# Substitutions in a helical minibinder against azurin

The starting design was an 89-residue minibinder that lay with its second and third helices against azurin, a bacterial copper protein.

Target sequence: MKFLYCGCLLLILIPSNVYADSCNIEVKVGDNMNFVPTALEVSATACKTVTINLTHTGTFPRNAMGHNWVLSTTENAQATAQDGWSAGLENQYLKSGDPRVIASTKIIGGGEGDSVSFNLSDLKVGGDYTFFCSFVGHFAMMQGKFTIIE

Starting design: EEKEERLLRKLERVLEKNPEIGRSLVVMAMVAIEFLDKVPDEEVFEKYKKAAFLSFKELFKEEKDISEEDIKELFKLFFEYVEELYRRR

In silico complex, binder last:
């Protein structure tokens, strides 16, 4: 029965090593108005394009507990979030064509997902970037650091 | 009461100068009513109100005549009004 022990070792080696590759990043949002994680780090030498895969793990609907993932410089984040309120939910609570938005997902509700891809070529290693939710009233609880390293 | 009337007169002056603040308050009220209707969880609603307060305070950041104490009292009155509107629906 020595093949069964080899099978067990193979199983141990397999299950732990997955795969969010460093350029495809899973981000969770939920009914507690939160991002998990609240800090993201990417390597500019490893990644030309970054993809954010946003999943809403809660149950509340888009129009009451909707969340998106929006990237801007830290300097612009608060104003970008607040200036979008009058644009409405149908425009993701973002001003149409806002040049301060580097990348954004749609606003999603519980059980939904959305993804965005963007190039690091226009961003700087060591730059000061913030991701946030633009949904009305969420910014203070829903922001995090996006860091680009070598 | 007299303090409240004075505060509401300050708010009226702000809204006359900066009508975008008024539009923002309307949007915040509509979202809060929808929250109350769709999210019947008091703990989550209180967390929402704490986050909303910081956004509310930011609306008045350029207003010299509105103190931080005034902002806190305006926020209290705002959400009392929102909750009353929701109950009367």
């Amino acid at each position: 029965m020595k093949f069964l022990y080899c099978g067990c070792l193979l199983l141990i080696l397999i299950p732990s090593n997955v795969y969010a590759d460093s350029c495809n990043i899973e981000v969770k949002v939920g009914d507690n108005m939160n991002f998990v994680p609240t800090a993201l780090e990417v390597s500019a030498t490893a990644c030309k394009t970054v993809t954010i895969n946003l999943t809403h793990t809660g149950t509340f609907p888009r129009n009451a507990m909707g969340h998106n993932w929006v990237l801007s410089t830290t300097e612009n984040a608060q104003a970008t979030a607040q200036d979008g309120w009058s644009a409405g939910l149908e425009n993701q609570y973002l001003k149409s064509g806002d040049p301060r938005v580097i990348a954004s997902t749609k606003i999603i509700g519980g059980g939904e997902g959305d993804s965005v891809s963007f190039n690091l070529s226009d961003l700087k290693v060591g730059g000061d970037y913030t991701f946030f939710c633009s949904f009305v009233g969420h910014f203070a609880m829903m922001q995090g650091k996006f860091t680009i390293i070598e | 009461e007299e303090k409240e009337e004075r505060l509401l007169r300050k708010l009226e002056r702000v809204l006359e100068k900066n009508p975008e603040i008024g539009r923002s308050l309307v949007v915040m009220a509509m979202v809060a009513i929808e929250f109350l209707d769709k999210v019947p969880d008091e703990e989550v609603f209180e967390k929402y109100k704490k986050a909303a307060f910081l956004s509310f305070k930011e609306l008045f950041k350029e207003e010299k005549d509105i103190s931080e104490e005034d902002i806190k009292e305006l926020f209290k009155l705002f959400f009392e009004y929102v909750e009353e509107l929701y109950r009367r629906r």

Binder helix 2 ran from target Trp85 past Val136 to Met65 and Pro61, and the following loop met target Phe60. Helix 3 covered target Met33, His138, Ala140 and Met141 and extended to Gln78. All structures were computed, and each outcome came from comparing predicted interface scores, not from measurement. Each step altered the template, the best design up to that point. Residues belong to the binder unless assigned to the target.

## 1. p.Ser24Asp + p.Arg88Glu

This variant was far superior by the score and became the template. Asp24 rested against target Trp85, as serine had, while position 88 in helix 4 had no lasting target contact in either form. Both substitutions made the binder more negative, but the contacts did not explain the gain.

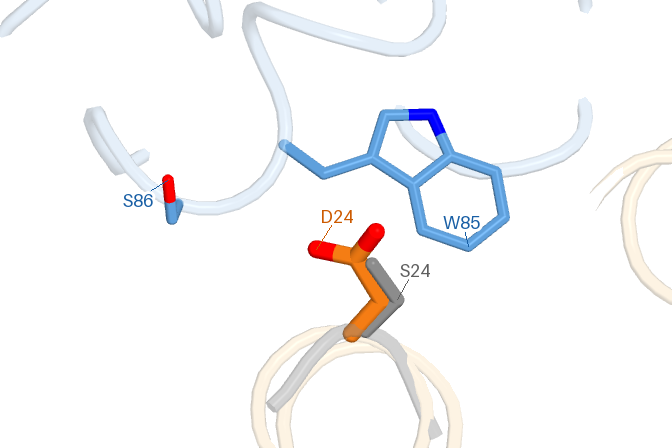
Position 24 in p.Ser24Asp beside target Trp85 and Ser86, with the old side chain gray, the new one orange and target residues blue. Dashes in these pictures mark polar contacts in a single prediction; the text goes by what most predictions agree on, which may be fewer bonds.

## 2. p.Phe35Met + p.Lys47Tyr

The pair was predicted to destabilize the complex greatly and yielded no reliable binding arrangement. Phe35 had contacted target Met65, whereas Lys47 only grazed target Asn32 and Met33. Losing the rigid aromatic ring may have mattered, although the substitutions were not separated.

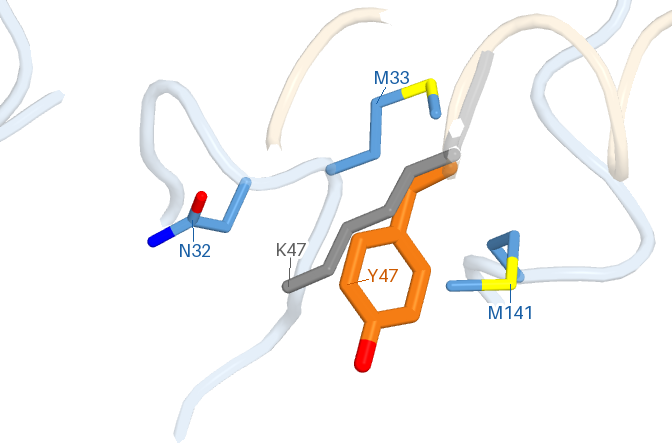
p.Lys47Tyr, overlaid on the earlier pose, with target Asn32, Met33 and Met141.

## 3. p.Asp24Tyr + p.Val27Ile + p.Tyr48Arg

The result was far inferior by the score, and the binder could not be placed with confidence. Asp24 and Val27 had adjoined target Trp85, and Tyr48 had covered target Met33 and His138. Crowding at the tryptophan or a charge against the methionine could each have been responsible.

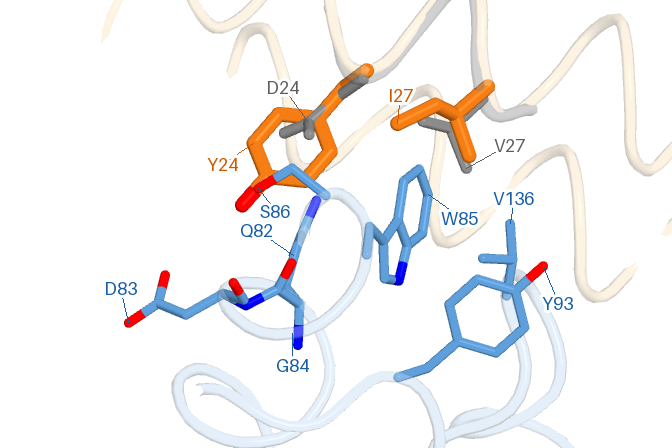
p.Val27Ile and p.Asp24Tyr, overlaid on the earlier pose, near target Trp85, Tyr93 and Val136.

## 4. p.Lys38Ala + p.Ala52Met + p.Ser55Gln

Together these were predicted to stabilize the complex, and all were carried forward. Ala38 kept the contact with target Pro61 but lost Ala64. Met52 lay against target Met33 and Gly137, where alanine had only brushed the glycine. Gln55 retained target Trp85, reached Gly137 and hydrogen-bonded to the Ala140 backbone. The longer side chains probably filled space along helix 3, while Phe35 also gained target Phe60 and Ala64.

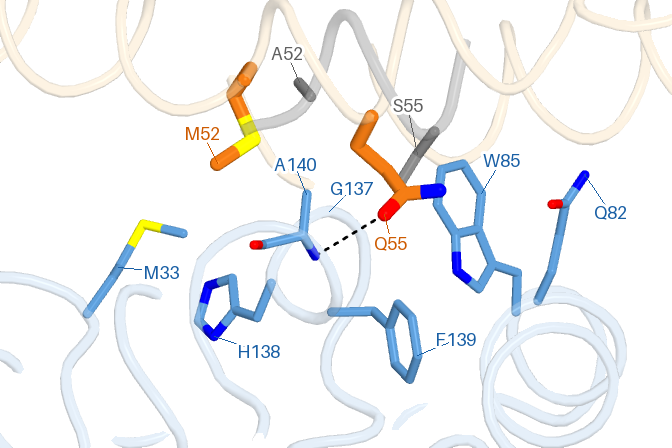
p.Ser55Gln and p.Ala52Met with target Met33, Trp85, Gly137 and Ala140.

## 5. p.Ala51Val + p.Lys61Gln

By the score, this variant fell far below the template, with no dependable placement. Ala51 had sat against target Met33, and Lys61, in a loop, had scarcely reached target Gln78. Position 51 may have been too tightly fitted for a branched side chain.

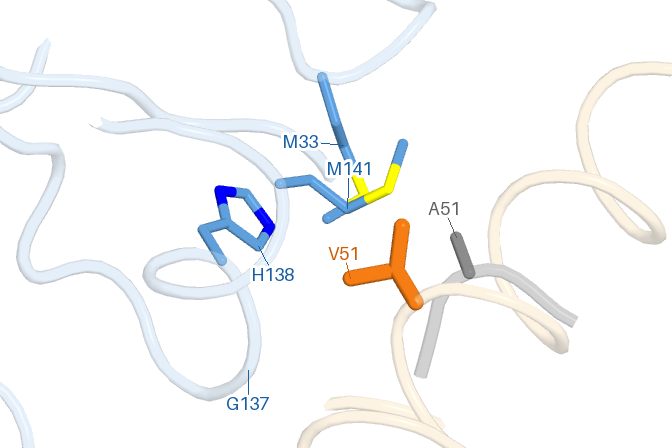
p.Ala51Val, overlaid on the earlier pose, with target Met33, Gly137, His138 and Met141.

## 6. p.Val31Thr + p.Ala51Gly + p.Leu59Lys

A large destabilization was predicted, and the binder's position became uncertain. Val31 had contacted target Phe135 and Val136, Ala51 target Met33, and Leu59 target Trp85. Glycine removed a methyl group and tends to weaken helices, while lysine put a charge in place of a nonpolar contact. Any of the substitutions could have contributed.

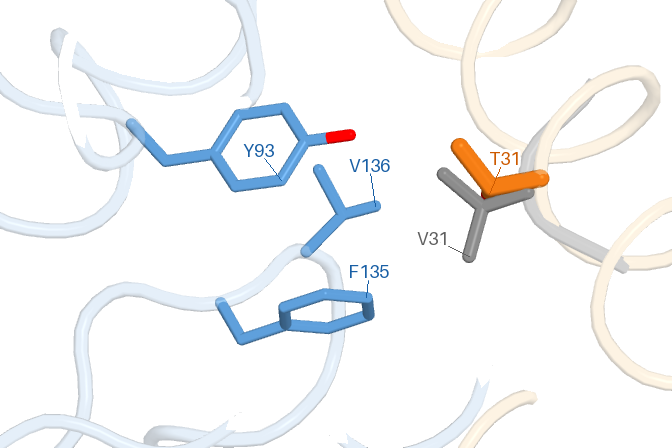
p.Val31Thr, overlaid on the earlier pose, with target Tyr93, Phe135 and Val136.

## 7. p.Val31Thr + p.Glu58Leu

The pair was superior by the score and entered the template. Thr31 kept target Val136 but lost Phe135. Leu58 exchanged the glutamate's hydrogen bond to target Gln78 for nonpolar contact with Phe139 and Ala140, which plausibly favored the complex. Nearby, Gln55 added a hydrogen bond to the target Phe139 backbone, and Leu54 met target Met141. Threonine's presence here suggested that positions 51 or 59 accounted for step 6.

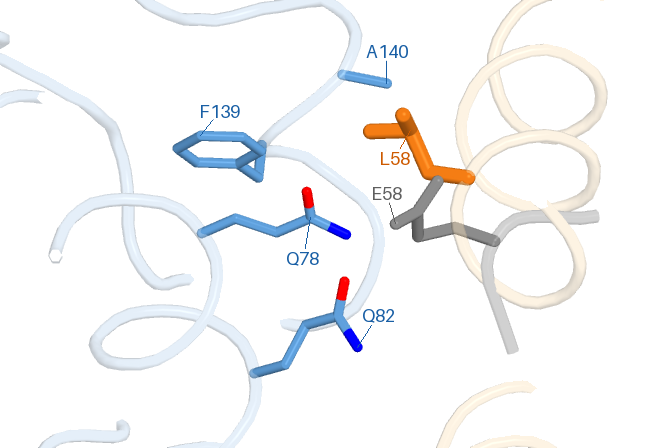
p.Glu58Leu with target Gln78, Gln82, Phe139 and Ala140.

## 8. p.Val44Phe + p.Tyr48Phe + p.Phe79Lys

This combination was far inferior by the score and gave no trustworthy complex. Val44 had touched target Phe60, and Tyr48 target Met33. Beyond added bulk and a lost hydroxyl at these sites, lysine may have disturbed the binder's own fold, since Phe79 had made no persistent target contact.

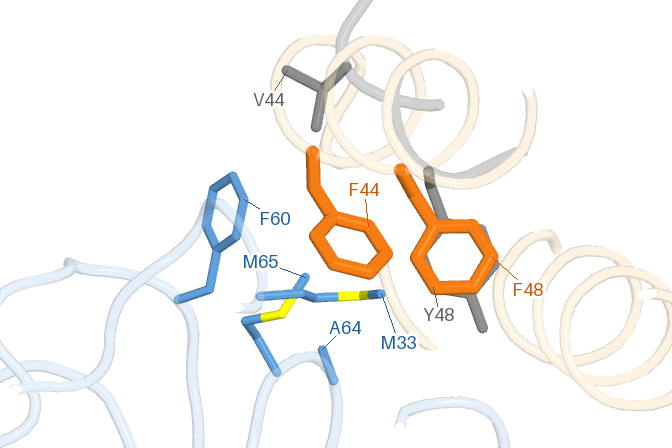
p.Val44Phe and p.Tyr48Phe with target Met33, Phe60, Ala64 and Met65.

## 9. p.Glu34Asn + p.Phe35Val

These substitutions were predicted to destabilize the complex strongly. Asn34 hydrogen-bonded to the backbone of target Asn63, which glutamate had only skimmed. However, Val35 reached only target Ala64, whereas phenylalanine had also covered Phe60 and Met65. The new bond apparently could not compensate for the lost ring.

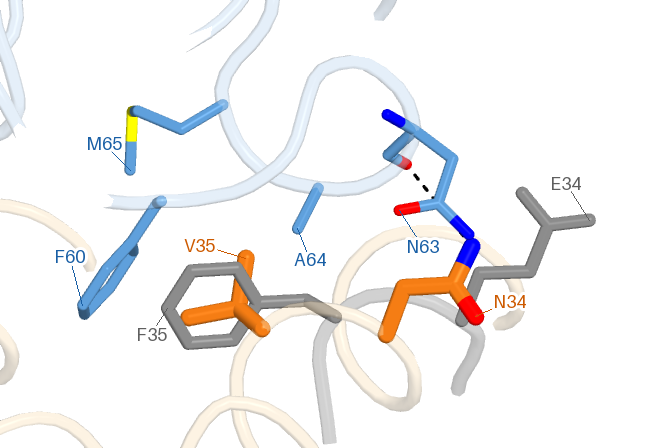
p.Phe35Val and p.Glu34Asn with target Phe60, Asn63, Ala64 and Met65.

## 10. p.Val27Lys + p.Phe35Gln + p.Val39Tyr

The score placed this variant far below the template. Lys27 added target Trp85 to valine's contact with Val136. Gln35 and Tyr39 each hydrogen-bonded to the target Ala64 backbone, and Tyr39 took over the contact with target Met65. Yet Met52 lost target Met33 and Gly137, suggesting that replacing Phe35 and enlarging its neighbor had unseated the interface.

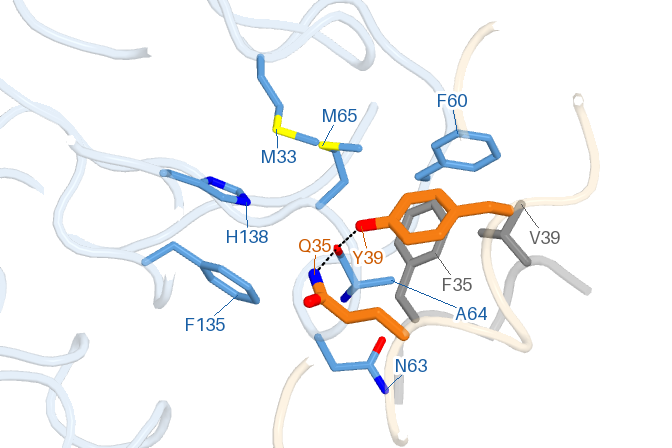
p.Phe35Gln and p.Val39Tyr with target Phe60, Ala64 and Met65.

## 11. p.Glu34Asn + p.Val44Phe

The variant was inferior by the score. Position 34 remained marginal, near target Asn63. Phe44 kept target Phe60 and added Asp31, but Met52 lost target Met33, and Gln55 lost its bond to the target Phe139 backbone. The larger ring may have displaced helix 3.

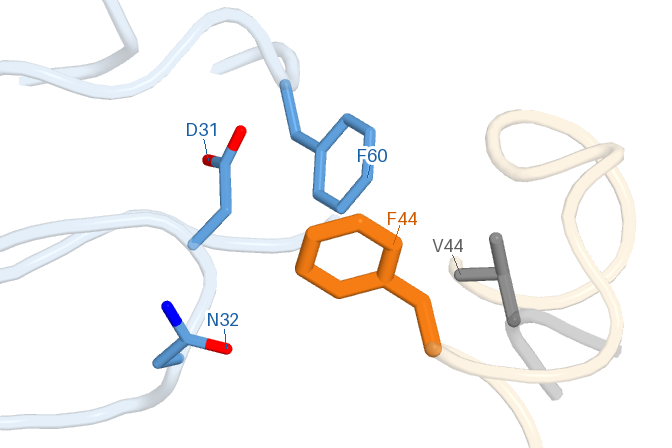
p.Val44Phe with target Asp31, Asn32 and Phe60.

## 12. p.Val27Glu + p.Glu34Asn

Predicted stability was essentially unchanged, and the template was retained. Glu27 kept target Val136 and added Trp85, while Asn34 only grazed target Asn63. This tolerance of Asn34 pointed to Val35 and Phe44 as the likelier liabilities in steps 9 and 11.

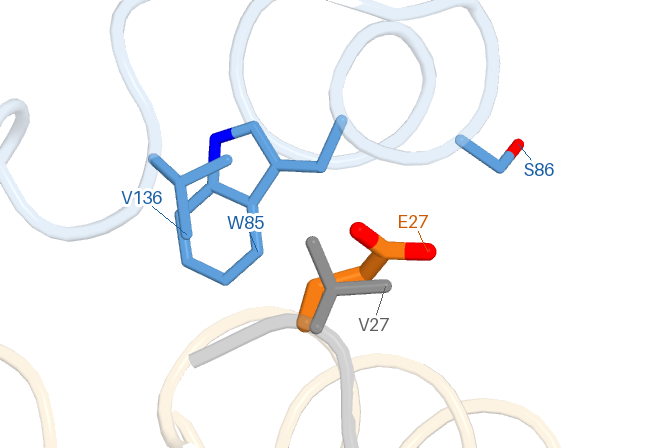
p.Val27Glu with target Trp85, Ser86 and Val136.

## 13. p.Met28Leu + p.Phe35Val

Destabilization was predicted for this pair. Leu28 preserved the methionine's contact with target Trp85, but Val35 again gave up target Phe60 and Met65. As in step 9, Ala38 lost target Pro61 and Met52 lost target Met33, consistent with Phe35 anchoring the surrounding interface.

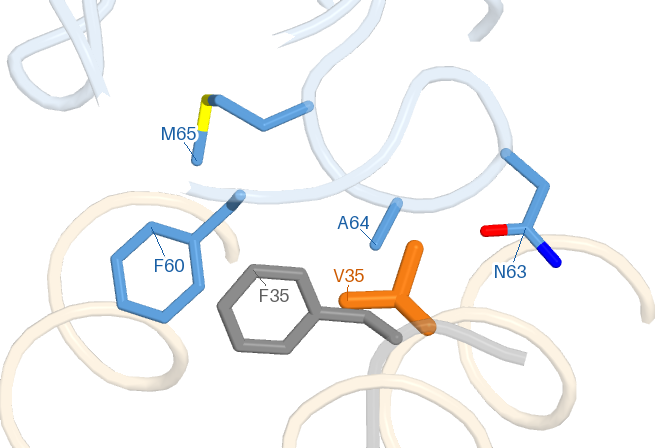
p.Phe35Val with target Phe60, Asn63, Ala64 and Met65.

## 14. p.Asp24Ser + p.Val39Tyr

This variant was far inferior by the score. Position 24 still met target Trp85 and position 39 target Phe60, although Gln55 lost its bond to the target Phe139 backbone. Such modest changes did not explain the size of the drop. The result agreed with step 1 in favoring Asp24, but Tyr39 had also accompanied a large loss in step 10.

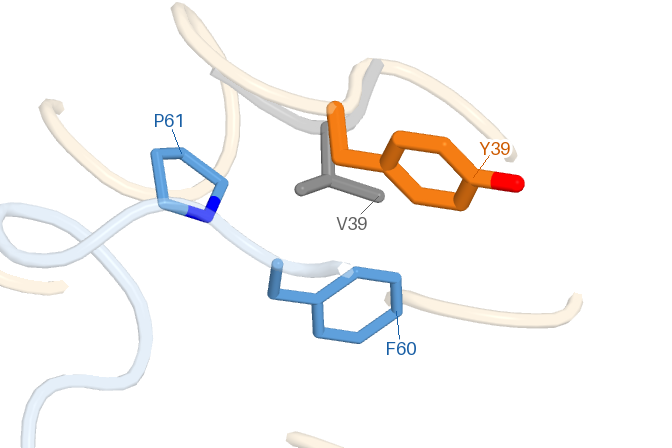
p.Val39Tyr with target Phe60 and Pro61.

## 15. p.Met28Leu + p.Glu34Asn + p.Leu74Ile

The variant was about level with the template by the score and was not adopted. Leu28 kept target Trp85 and added Val136, while neither Asn34 nor Ile74 engaged the target consistently. Leucine appeared to be an adequate nonpolar replacement for methionine, further implicating Val35 in step 13.

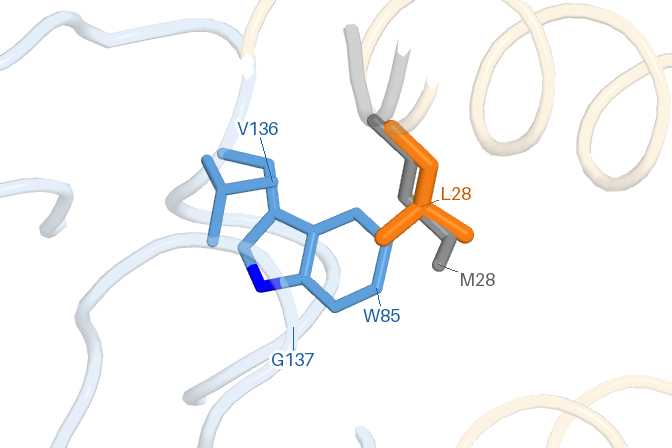
p.Met28Leu with target Trp85, Val136 and Gly137.

## 16. p.Val44Ile + p.Gln55Glu

No appreciable change in stability was predicted, so the template stood. Ile44 kept target Phe60 and added Asp31, with less bulk than phenylalanine. Glu55 retained target Trp85, Gly137 and the hydrogen bond to the Ala140 backbone, but lost the bond to Phe139, which therefore seemed dispensable.

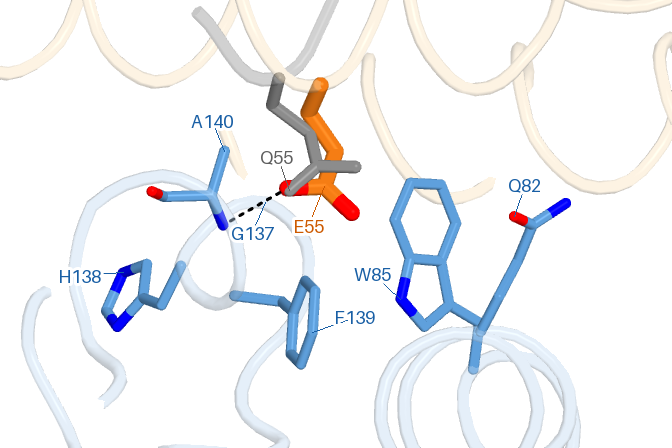
p.Gln55Glu with target Trp85, Gly137, Phe139 and Ala140.

## 17. p.Tyr48Met + p.Gln55Tyr + p.Leu58Asp

The combination was predicted to destabilize the complex severely, leaving no credible binding geometry. It removed the ring against target Met33, replaced the amide bonded to the target backbone with a bulky ring, and put a charge where leucine had met target Phe139 and Ala140. Their separate effects were unresolved.

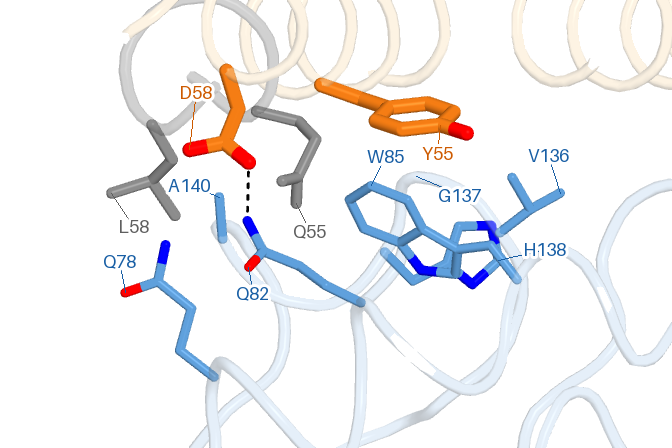
p.Gln55Tyr and p.Leu58Asp, overlaid on the earlier pose, near target Gln78, Trp85, Gly137 and Ala140.

## Final design and target preferences

The best design came from step 7. It was far superior to the start by the score, had a confidently predicted interface, and carried p.Ser24Asp + p.Val31Thr + p.Lys38Ala + p.Ala52Met + p.Ser55Gln + p.Glu58Leu + p.Arg88Glu.

Final design: EEKEERLLRKLERVLEKNPEIGRDLVVMAMTAIEFLDAVPDEEVFEKYKKAMFLQFKLLFKEEKDISEEDIKELFKLFFEYVEELYRER

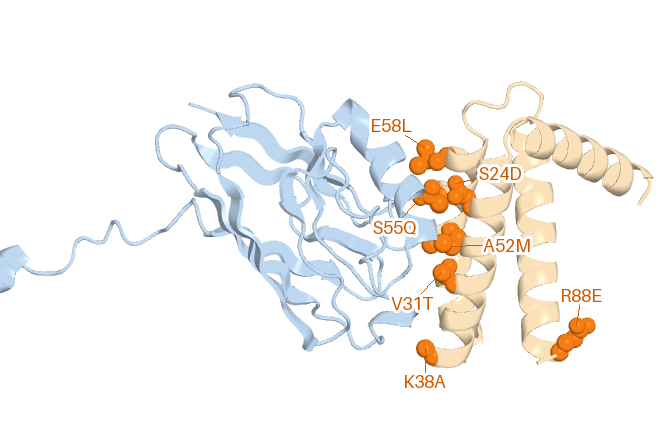
The final complex, with the target pale blue, the binder pale orange and side chains differing from the start as orange spheres.

The predictions favored broad nonpolar coverage of azurin, although no substitution was tested alone. On helix 2, they favored Phe35 over target Phe60, Ala64 and Met65, with Asp24 and either methionine or leucine at position 28 beside target Trp85. On helix 3, they favored Tyr48, a small Ala51 and a long Met52 around target Met33, glutamine or glutamate at position 55 bonding to the target Ala140 backbone, and Leu58 against target Phe139 and Ala140. Glutamate at position 27 and asparagine at position 34 were tolerated.

The predictions disfavored variants that replaced Phe35, Tyr48 or Ala51, put aromatic rings at positions 39 or 44 beside target Phe60, or introduced charge at positions 58 or 59. New hydrogen bonds did not appear to make up for lost nonpolar packing.